# Fitting a nanobody to a helix-turn-helix protein

A methionine sits at the very end of a helix, just before the chain turns into a loop. Its flexible, sulfur-containing side chain marks a mostly helical site on our target, an HTH araC/xylS-type domain-containing protein from an Acidobacteriota bacterium. The binder is a nanobody of 114 residues.

Target sequence: MDRRIHTAISLIERQLHAELSLEEIARAVNLSPSRFCHLFKAAMGLPPAQYFKALRLSQAKKLLETSMLNIKQIMSRVGIKDKSHFSREFKRAYGLTPKQYRASYPLERAGEQAVSAAVAATANK

Starting nanobody: DVQLQESGGGLVQAGGSLRLSCAASGSILSFFLVGWWRQAPGKEREFVARIESNGRISLADSVKGRFTISIDSAENTLALQMNRLKPEDTAVYYCFALDWKPYWGQGTQVTVSS

Predicted structure:
């Protein structure tokens, strides 16, 4: 992976709560916005804007699974300001709103763990 | 920490078919997306196909109608069926998954002879 893209990913992850622009990230790694988008897509498989969105939603999902943070705290941690937008995008990605996801997680995970244990014996070994 | 392992690459004549597979150590269905990228000699890595967690499939224009991407949930594998292969499809093919961070496989070589 290009060292400048690795640096950009680290910056994005550390500053997820911030409103970093594409221009700011590209400048931080000494690239034009156009060259940055091209190199980033080649290295990461996504354009930077789509990567931001995916990372925020994926980290929100992990926080819903592993923490006691409320929805507002999760949004702040991952840099999402609009609750309605968050709910809509999260549901589009995972099939449930964040509230629904947290409410159903212990039951879904318990069933998933039972099936996963059987599958893990055959698929992950 | 997710590990991805590709298989199924090899040498095939133009017009032929290959099926690539990617085994994951974590549940593929839980990822935000999974997909295939490829890198030809002297070229930048390019998008081939992906499946998002909502089931949406996207394919590069250059492979539409020839390639099919799928998930086998029972085997926890991502597959790429490649039909009507062309010399231009020669590349290293990488499995990619995005969860809370990105994960790449090591790649598998596909060589299409004319």
């Amino acid at each position: 992976m290009d060292r400048r893209i690795h640096t950009a990913i680290s910056l994005i992850e550390r500053q997820l709560h911030a409103e970093l622009s594409l221009e700011e990230i590209a400048r931080a790694v000494n690239l034009s916005p156009s060259r940055f988008c091209h190199l980033f897509k080649a290295a990461m498989g996504l354009p930077p804007a789509q990567y931001f969105k995916a990372l925020r939603l994926s980290q929100a999902k992990k926080l819903l699974e592993t923490s006691m943070l409320n929805i507002k705290q999760i949004m702040s941690r991952v840099g999402i300001k609009d609750k309605s937008h968050f709910s809509r995008e999260f549901k589009r990605a995972y099939g449930l709103t964040p509230k629904q996801y947290r409410a159903s997680y212990p039951l879904e995970r318990a069933g998933e763990q039972a099936v996963s244990a059987a599958v893990a014996a055959t698929a992950n070994k | 920490d997710v590990q991805l392992q590709e298989s199924g690459g090899g040498l095939v004549q133009a017009g032929g078919s290959l099926r690539l597979s990617c085994a994951a150590s974590g549940s593929i269905l839980s990822f935000f997306l999974v997909g295939w990228w490829r890198q030809a000699p002297g070229k930048e890595r390019e998008f081939v196909a992906r499946i998002e967690s909502n089931g949406r499939i996207s394919l590069a224009d250059s492979v539409k109608g020839r390639f099919t991407i799928s998930i086998d949930s029972a085997e926890n594998t991502l597959a790429l069926q490649m039909n009507r292969l062309k010399p231009e499809d020669t590349a290293v093919y990488y499995c990619f998954a995005l969860d809370w961070k990105p994960y790449w496989g090591q790649g598998t070589q596909v060589t299409v002879s004319s």

Residues are numbered sequentially along each chain, without an antibody numbering scheme. Every structure here is computed rather than measured, and so is every gain, loss or tie in binding.

All three binding loops reach the target in the starting model. In CDR1, Phe32 rests against the target's Ala54, Leu57 and Ala93. In CDR2, Ser53 meets the target's Ala93 and Tyr94. CDR3 sets Phe96 against that methionine, Met44, and Leu98 against the target's Tyr51, while its Asp99 and Trp100 lie along the target's Ser58, Gln59 and Lys62.

Each trial makes a mutation in the current lead, the best design so far, beginning with the starting nanobody.

## The rim of the interface

In trial 1, P102D is predicted to weaken binding. The binder's Pro102, in CDR3, only brushes the target's Glu13 and Tyr51. Aspartate gains a backbone hydrogen bond to Glu13, and the binder's Leu98 picks up a contact with the target's Leu55, but the mutation also brings a negative charge close to that of Glu13. Repulsion plausibly outweighs the gains, and proline stays.

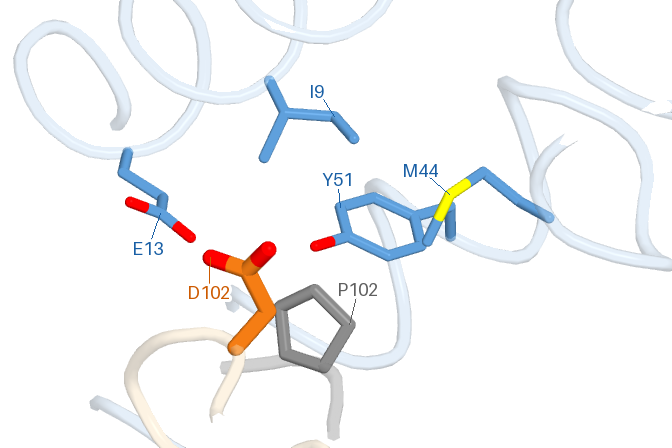
P102D, with the old side chain in gray, the new one in orange and the target's Ile9, Glu13, Met44 and Tyr51 in blue. These views use one predicted model apiece and draw its polar contacts as dashes; the text counts only contacts that most of the models share.

In the S58T variant of trial 2, predicted recognition of the target is about the same. This is the binder's own Ser58, in CDR2, and neither it nor the threonine keeps up any contact with the target. The extra methyl group seems to have nothing to act on, so the current lead is retained.

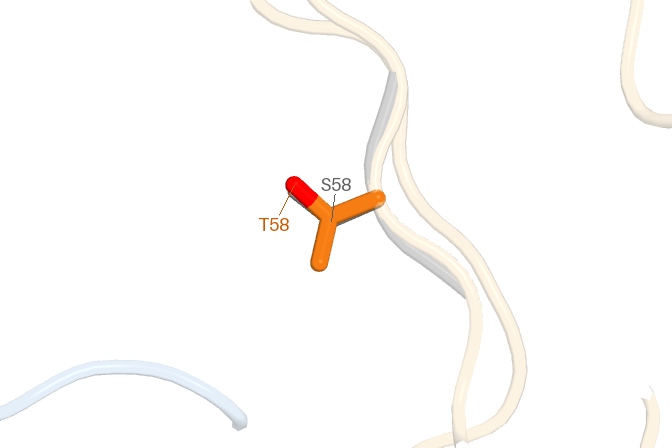
S58T, with the old binder laid onto the new pose and no target residue near enough to be drawn.

## Where CDR1 and CDR3 meet the helices

Trial 3, F32W, greatly weakens computed binding to the target. The binder's Phe32 nestles among the target's Ala54, Leu57 and Ala93, a nonpolar patch that suits a flat ring. With tryptophan, the nanobody cannot be placed reliably on the target, so there are no new contacts to read. The likely trouble is that a double ring needs more room than the patch offers.

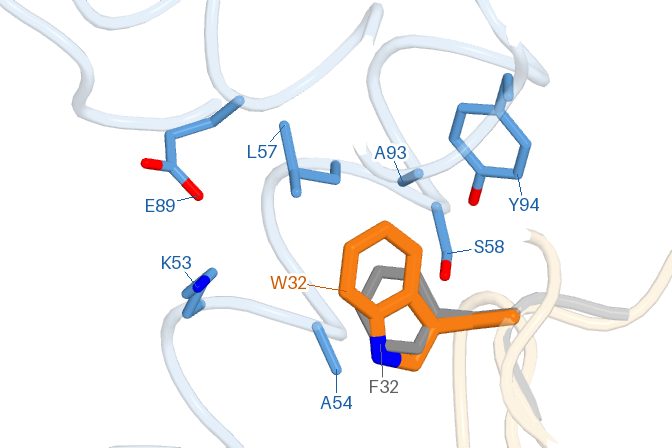
F32W laid onto the earlier design's pose, with target residues including Ala54, Leu57, Ala93 and Tyr94.

With L98G, in trial 4, the binder likely ranks far below the current lead. Leu98 of CDR3 leans on the target's Tyr51, and the glycine variant has no well-defined position on the target. Removing the side chain takes away a hydrophobic contact and may also loosen the loop.

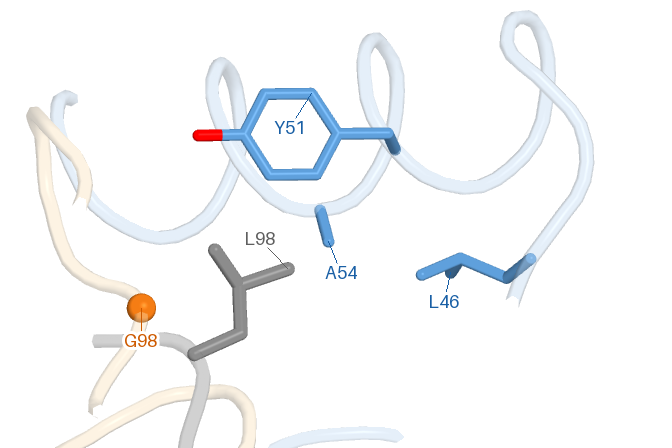
L98G beside the target's Leu46, Tyr51 and Ala54.

In trial 5, L98V is predicted to weaken binding, though less severely than glycine does. Valine still touches the target's Tyr51, so the contacts alone do not explain the loss. It is shorter than leucine and branches closer to the backbone, which may make for a looser fit. Together, the two mutations suggest that hydrophobic reach matters here, and Leu98 is kept.

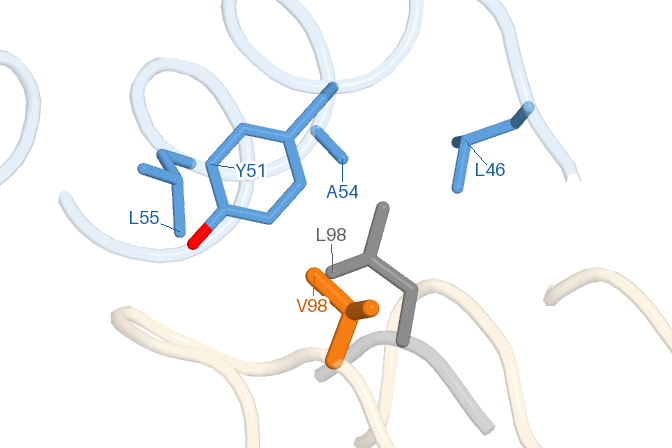
L98V with the target's Leu46, Tyr51, Ala54 and Leu55.

In the L33D variant of trial 6, modelled recognition is much poorer. The binder's Leu33, in CDR1, has no persistent contact with the target, yet replacing it with aspartate leaves no trustworthy model of the complex. One possibility is that the position lies in nonpolar surroundings, where a charge would lose water without finding a partner. The current lead stands.

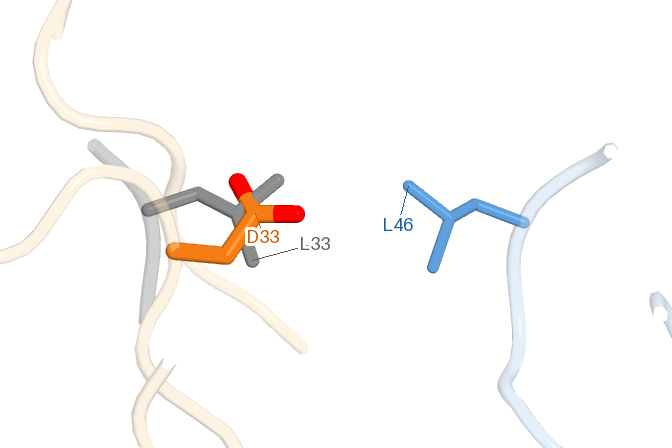
L33D near the target's Leu46.

Trial 7, D99Y, leaves predicted binding essentially unchanged. Asp99 of CDR3 hydrogen bonds to the target's Ser58 through its backbone, and tyrosine does the same. An interaction made by the main chain can survive a very different side chain, which probably accounts for the tie. Aspartate remains.

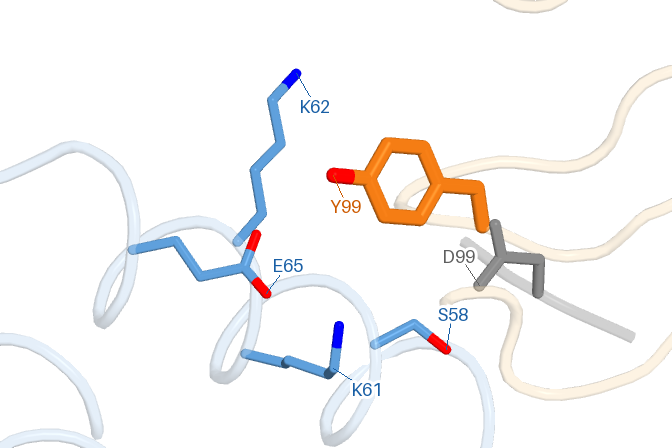
D99Y alongside the target's Ser58, Lys61, Lys62 and Glu65.

In trial 8, F32H is predicted to improve binding. Like the binder's phenylalanine before it, histidine lies against the target's Ala54 and Leu57. It gives up Ala93 in favor of neighboring Tyr94, which it both touches and hydrogen bonds to. Set beside the tryptophan result, this suggests a place for a compact ring, with a bonus for one whose nitrogens can engage a polar partner. His32 joins the current lead.

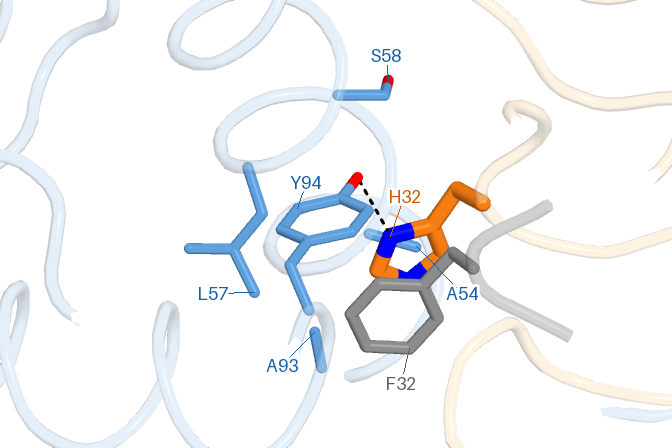
F32H among the target's Ala54, Leu57, Ser58, Ala93 and Tyr94.

## CDR2 and the surface around Met44

Trial 9, S53R, sharply weakens computed binding to the target. Ser53 of CDR2 hydrogen bonds to the backbone of the target's Ala93 and sits against Tyr94. With arginine, the placement of the binder becomes uncertain. Serine can reach a backbone only at close range, so there is probably little space for a long, charged replacement.

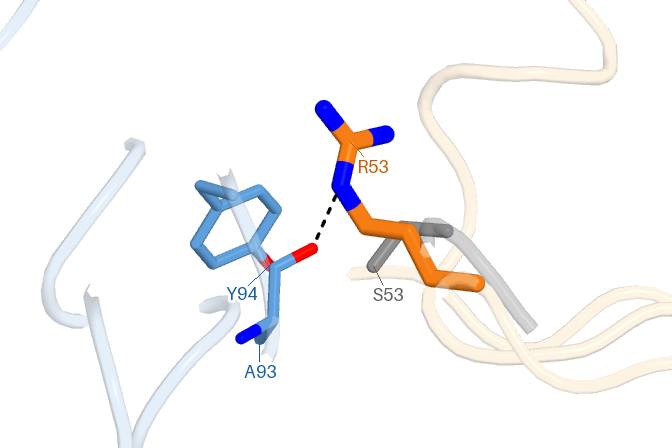
S53R next to the target's Ala93 and Tyr94.

With F96L, in trial 10, the nanobody is expected to rank far below the current lead. Phe96 of CDR3 presses against the target's Met44, whereas leucine makes no lasting contact with the target. Elsewhere, the binder's Lys101 gains a contact with the target's Glu13, and the binder's Leu98 loses one it has in the current lead with the target's Ala54. Aromatic rings pair well with methionine, and leucine, although hydrophobic, appears too short to substitute.

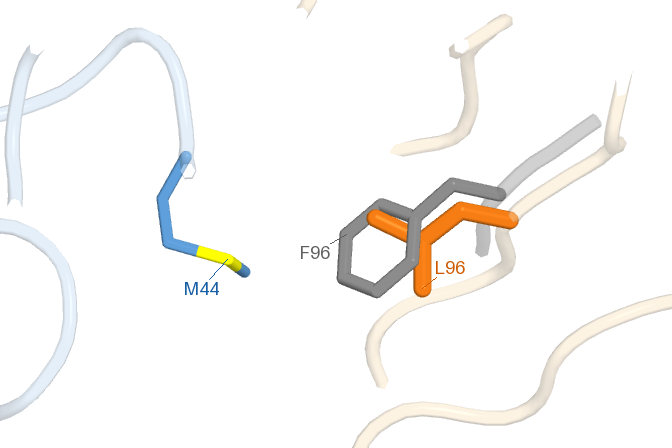
F96L and the target's Met44.

In the P102S variant of trial 11, predicted recognition is intact but no better. In the current lead, the binder's Pro102 rests against the target's Glu13. Serine trades this for hydrogen bonds to Glu13 from both backbone and side chain, and the binder's Trp104 comes into contact with the target's Met44. The new bonds may do little more than replace bonds to water. Serine is not carried forward, though its neutral result supports the idea that charge is aspartate's problem here.

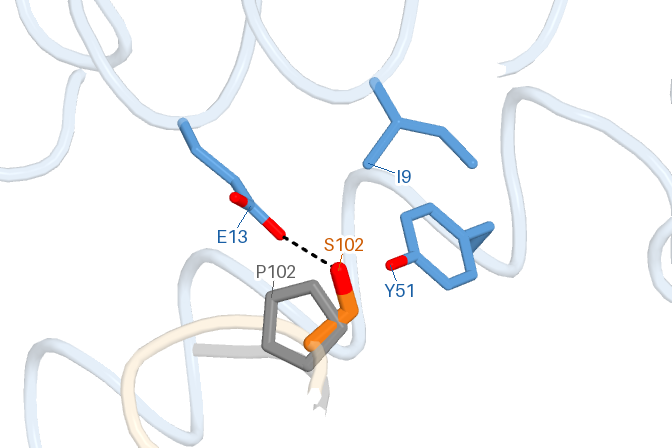
P102S with the target's Ile9, Glu13 and Tyr51.

In trial 12, R50N is predicted to weaken binding severely. Arg50 of CDR2 hydrogen bonds to the backbone of the target's Gly45, in the loop just past Met44. The asparagine variant yields no dependable bound arrangement. Asparagine can donate hydrogen bonds too, but it presumably cannot span the same distance, and the loss of positive charge may contribute.

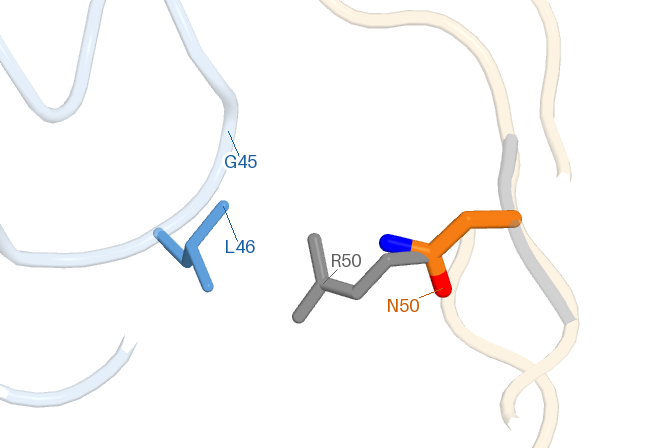
R50N laid onto the earlier design's pose, near the target's Gly45 and Leu46.

Trial 13, P102F, greatly weakens modelled binding to the target. Where the binder's proline meets the target's Glu13, phenylalanine introduces a large ring, and the geometry of the complex is no longer clear. Crowding is a reasonable guess. Across aspartate, serine and phenylalanine, position 102 seems to prefer something small and uncharged.

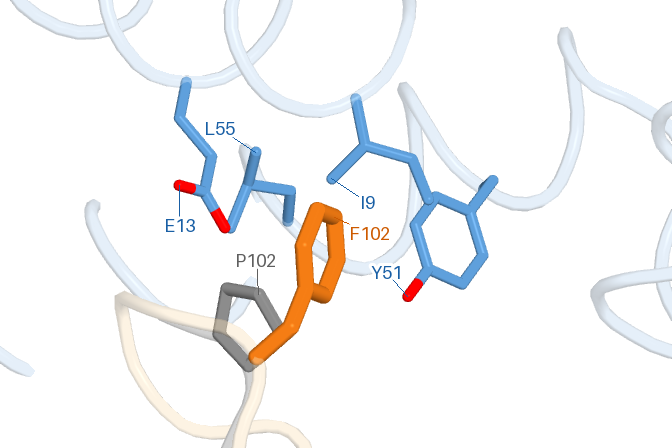
P102F beside the target's Ile9, Glu13, Tyr51 and Leu55.

With F96Y, in trial 14, the binder likely falls far behind the current lead. Tyrosine contacts the target's Met44 just as phenylalanine does, so the contacts offer no clear cause. Its added hydroxyl may be cramped, or buried without a hydrogen bond partner. Given the leucine result as well, the fit at this position looks exacting, and Phe96 stays.

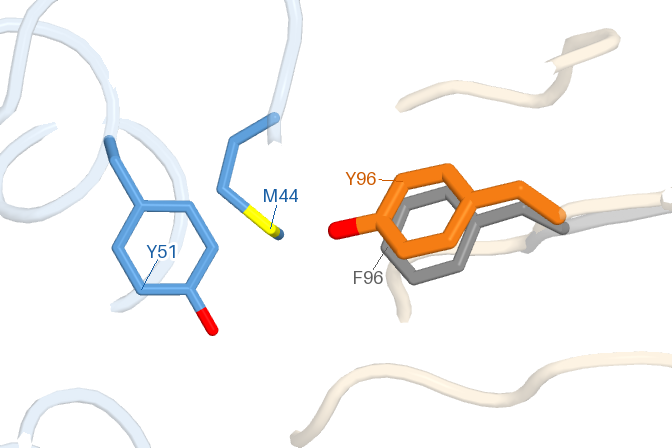
F96Y with the target's Met44 and Tyr51.

## Along the target from Leu46 to Lys62

In trial 15, L33F is predicted to improve binding. The binder's Leu33 has no regular partner on the target, but phenylalanine reaches the target's Leu46 and Tyr51. The larger hydrophobic side chain appears to bridge a gap to this nonpolar surface, a setting that would also explain why aspartate fares so poorly. Phe33 joins His32 in the current lead.

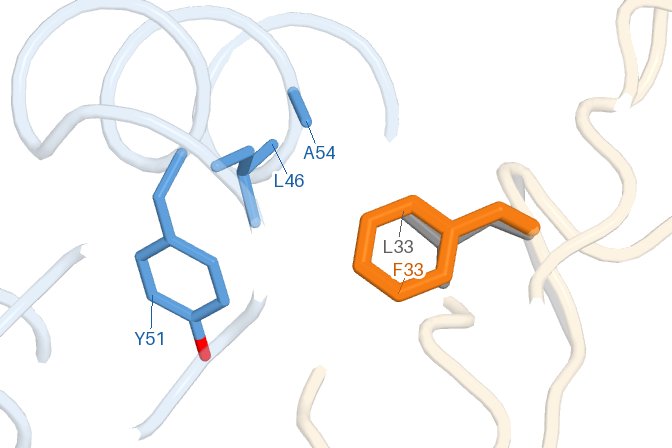
L33F near the target's Leu46, Tyr51 and Ala54.

In the W100G variant of trial 16, computed recognition of the target is better. Trp100 of CDR3 lies against the target's Lys62 and makes a backbone hydrogen bond to Gln59. Glycine keeps that bond and adds one to the target's Ser58. Next door, the binder's Asp99 gives up its own backbone bond to Ser58, settles against Lys62 and forms salt bridges with the target's Lys61 and Lys62.

There are other losses: the binder's Phe33 no longer touches the target's Leu46, and the binder's Trp104 parts from the target's Met1. Still, less bulk and more backbone freedom plausibly let the loop adjust so that its aspartate can pair with the lysines. The mutation is kept.

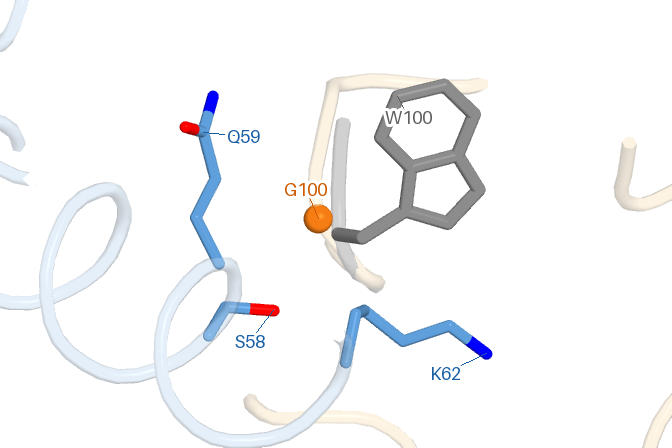
W100G alongside the target's Ser58, Gln59 and Lys62.

## The whole interface

The best design overall carries F32H, L33F and W100G. It is predicted to bind far better than the starting nanobody, and its interface is modelled with confidence.

Final sequence: DVQLQESGGGLVQAGGSLRLSCAASGSILSFHFVGWWRQAPGKEREFVARIESNGRISLADSVKGRFTISIDSAENTLALQMNRLKPEDTAVYYCFALDGKPYWGQGTQVTVSS

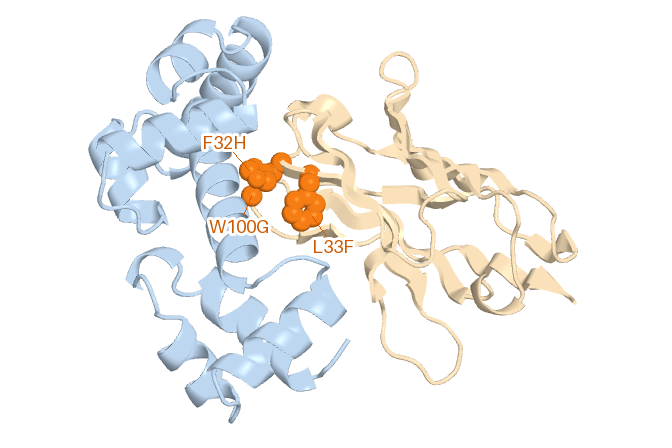
The final complex, with the target in pale blue, the binder in pale orange and the side chains that differ from the start as orange spheres.

The nanobody's framework takes part too. Its Trp37 touches the target's Met44 and hydrogen bonds to the backbone of Ala43, its Phe47 covers the target's Gly45, and its Glu44 meets the target's Met1 and Asp2, despite sharing the latter's charge. No trial tests these positions.

So what does this target want from a binder? The predictions favor a closely fitted hydrophobic center: phenylalanine at binder position 96 against the target's Met44, with leucine at 98 and phenylalanine at 33 against the target's Tyr51. Around it they favor polar side chains of suitable length: histidine at 32 for the target's Tyr94, a short serine at 53 for the backbone of Ala93, and a long arginine at 50 for the backbone of Gly45. Near the target's Lys61 and Lys62 they favor glycine at 100, with the binder's Asp99 supplying the opposite charge, although that aspartate is varied only before its salt bridges appear.

The same predictions argue against bulky replacements at binder positions 32, 53 and 102, negative charge at 33 and 102, shorter side chains at 50, 96 and 98, and even an added hydroxyl on the ring that meets the target's methionine.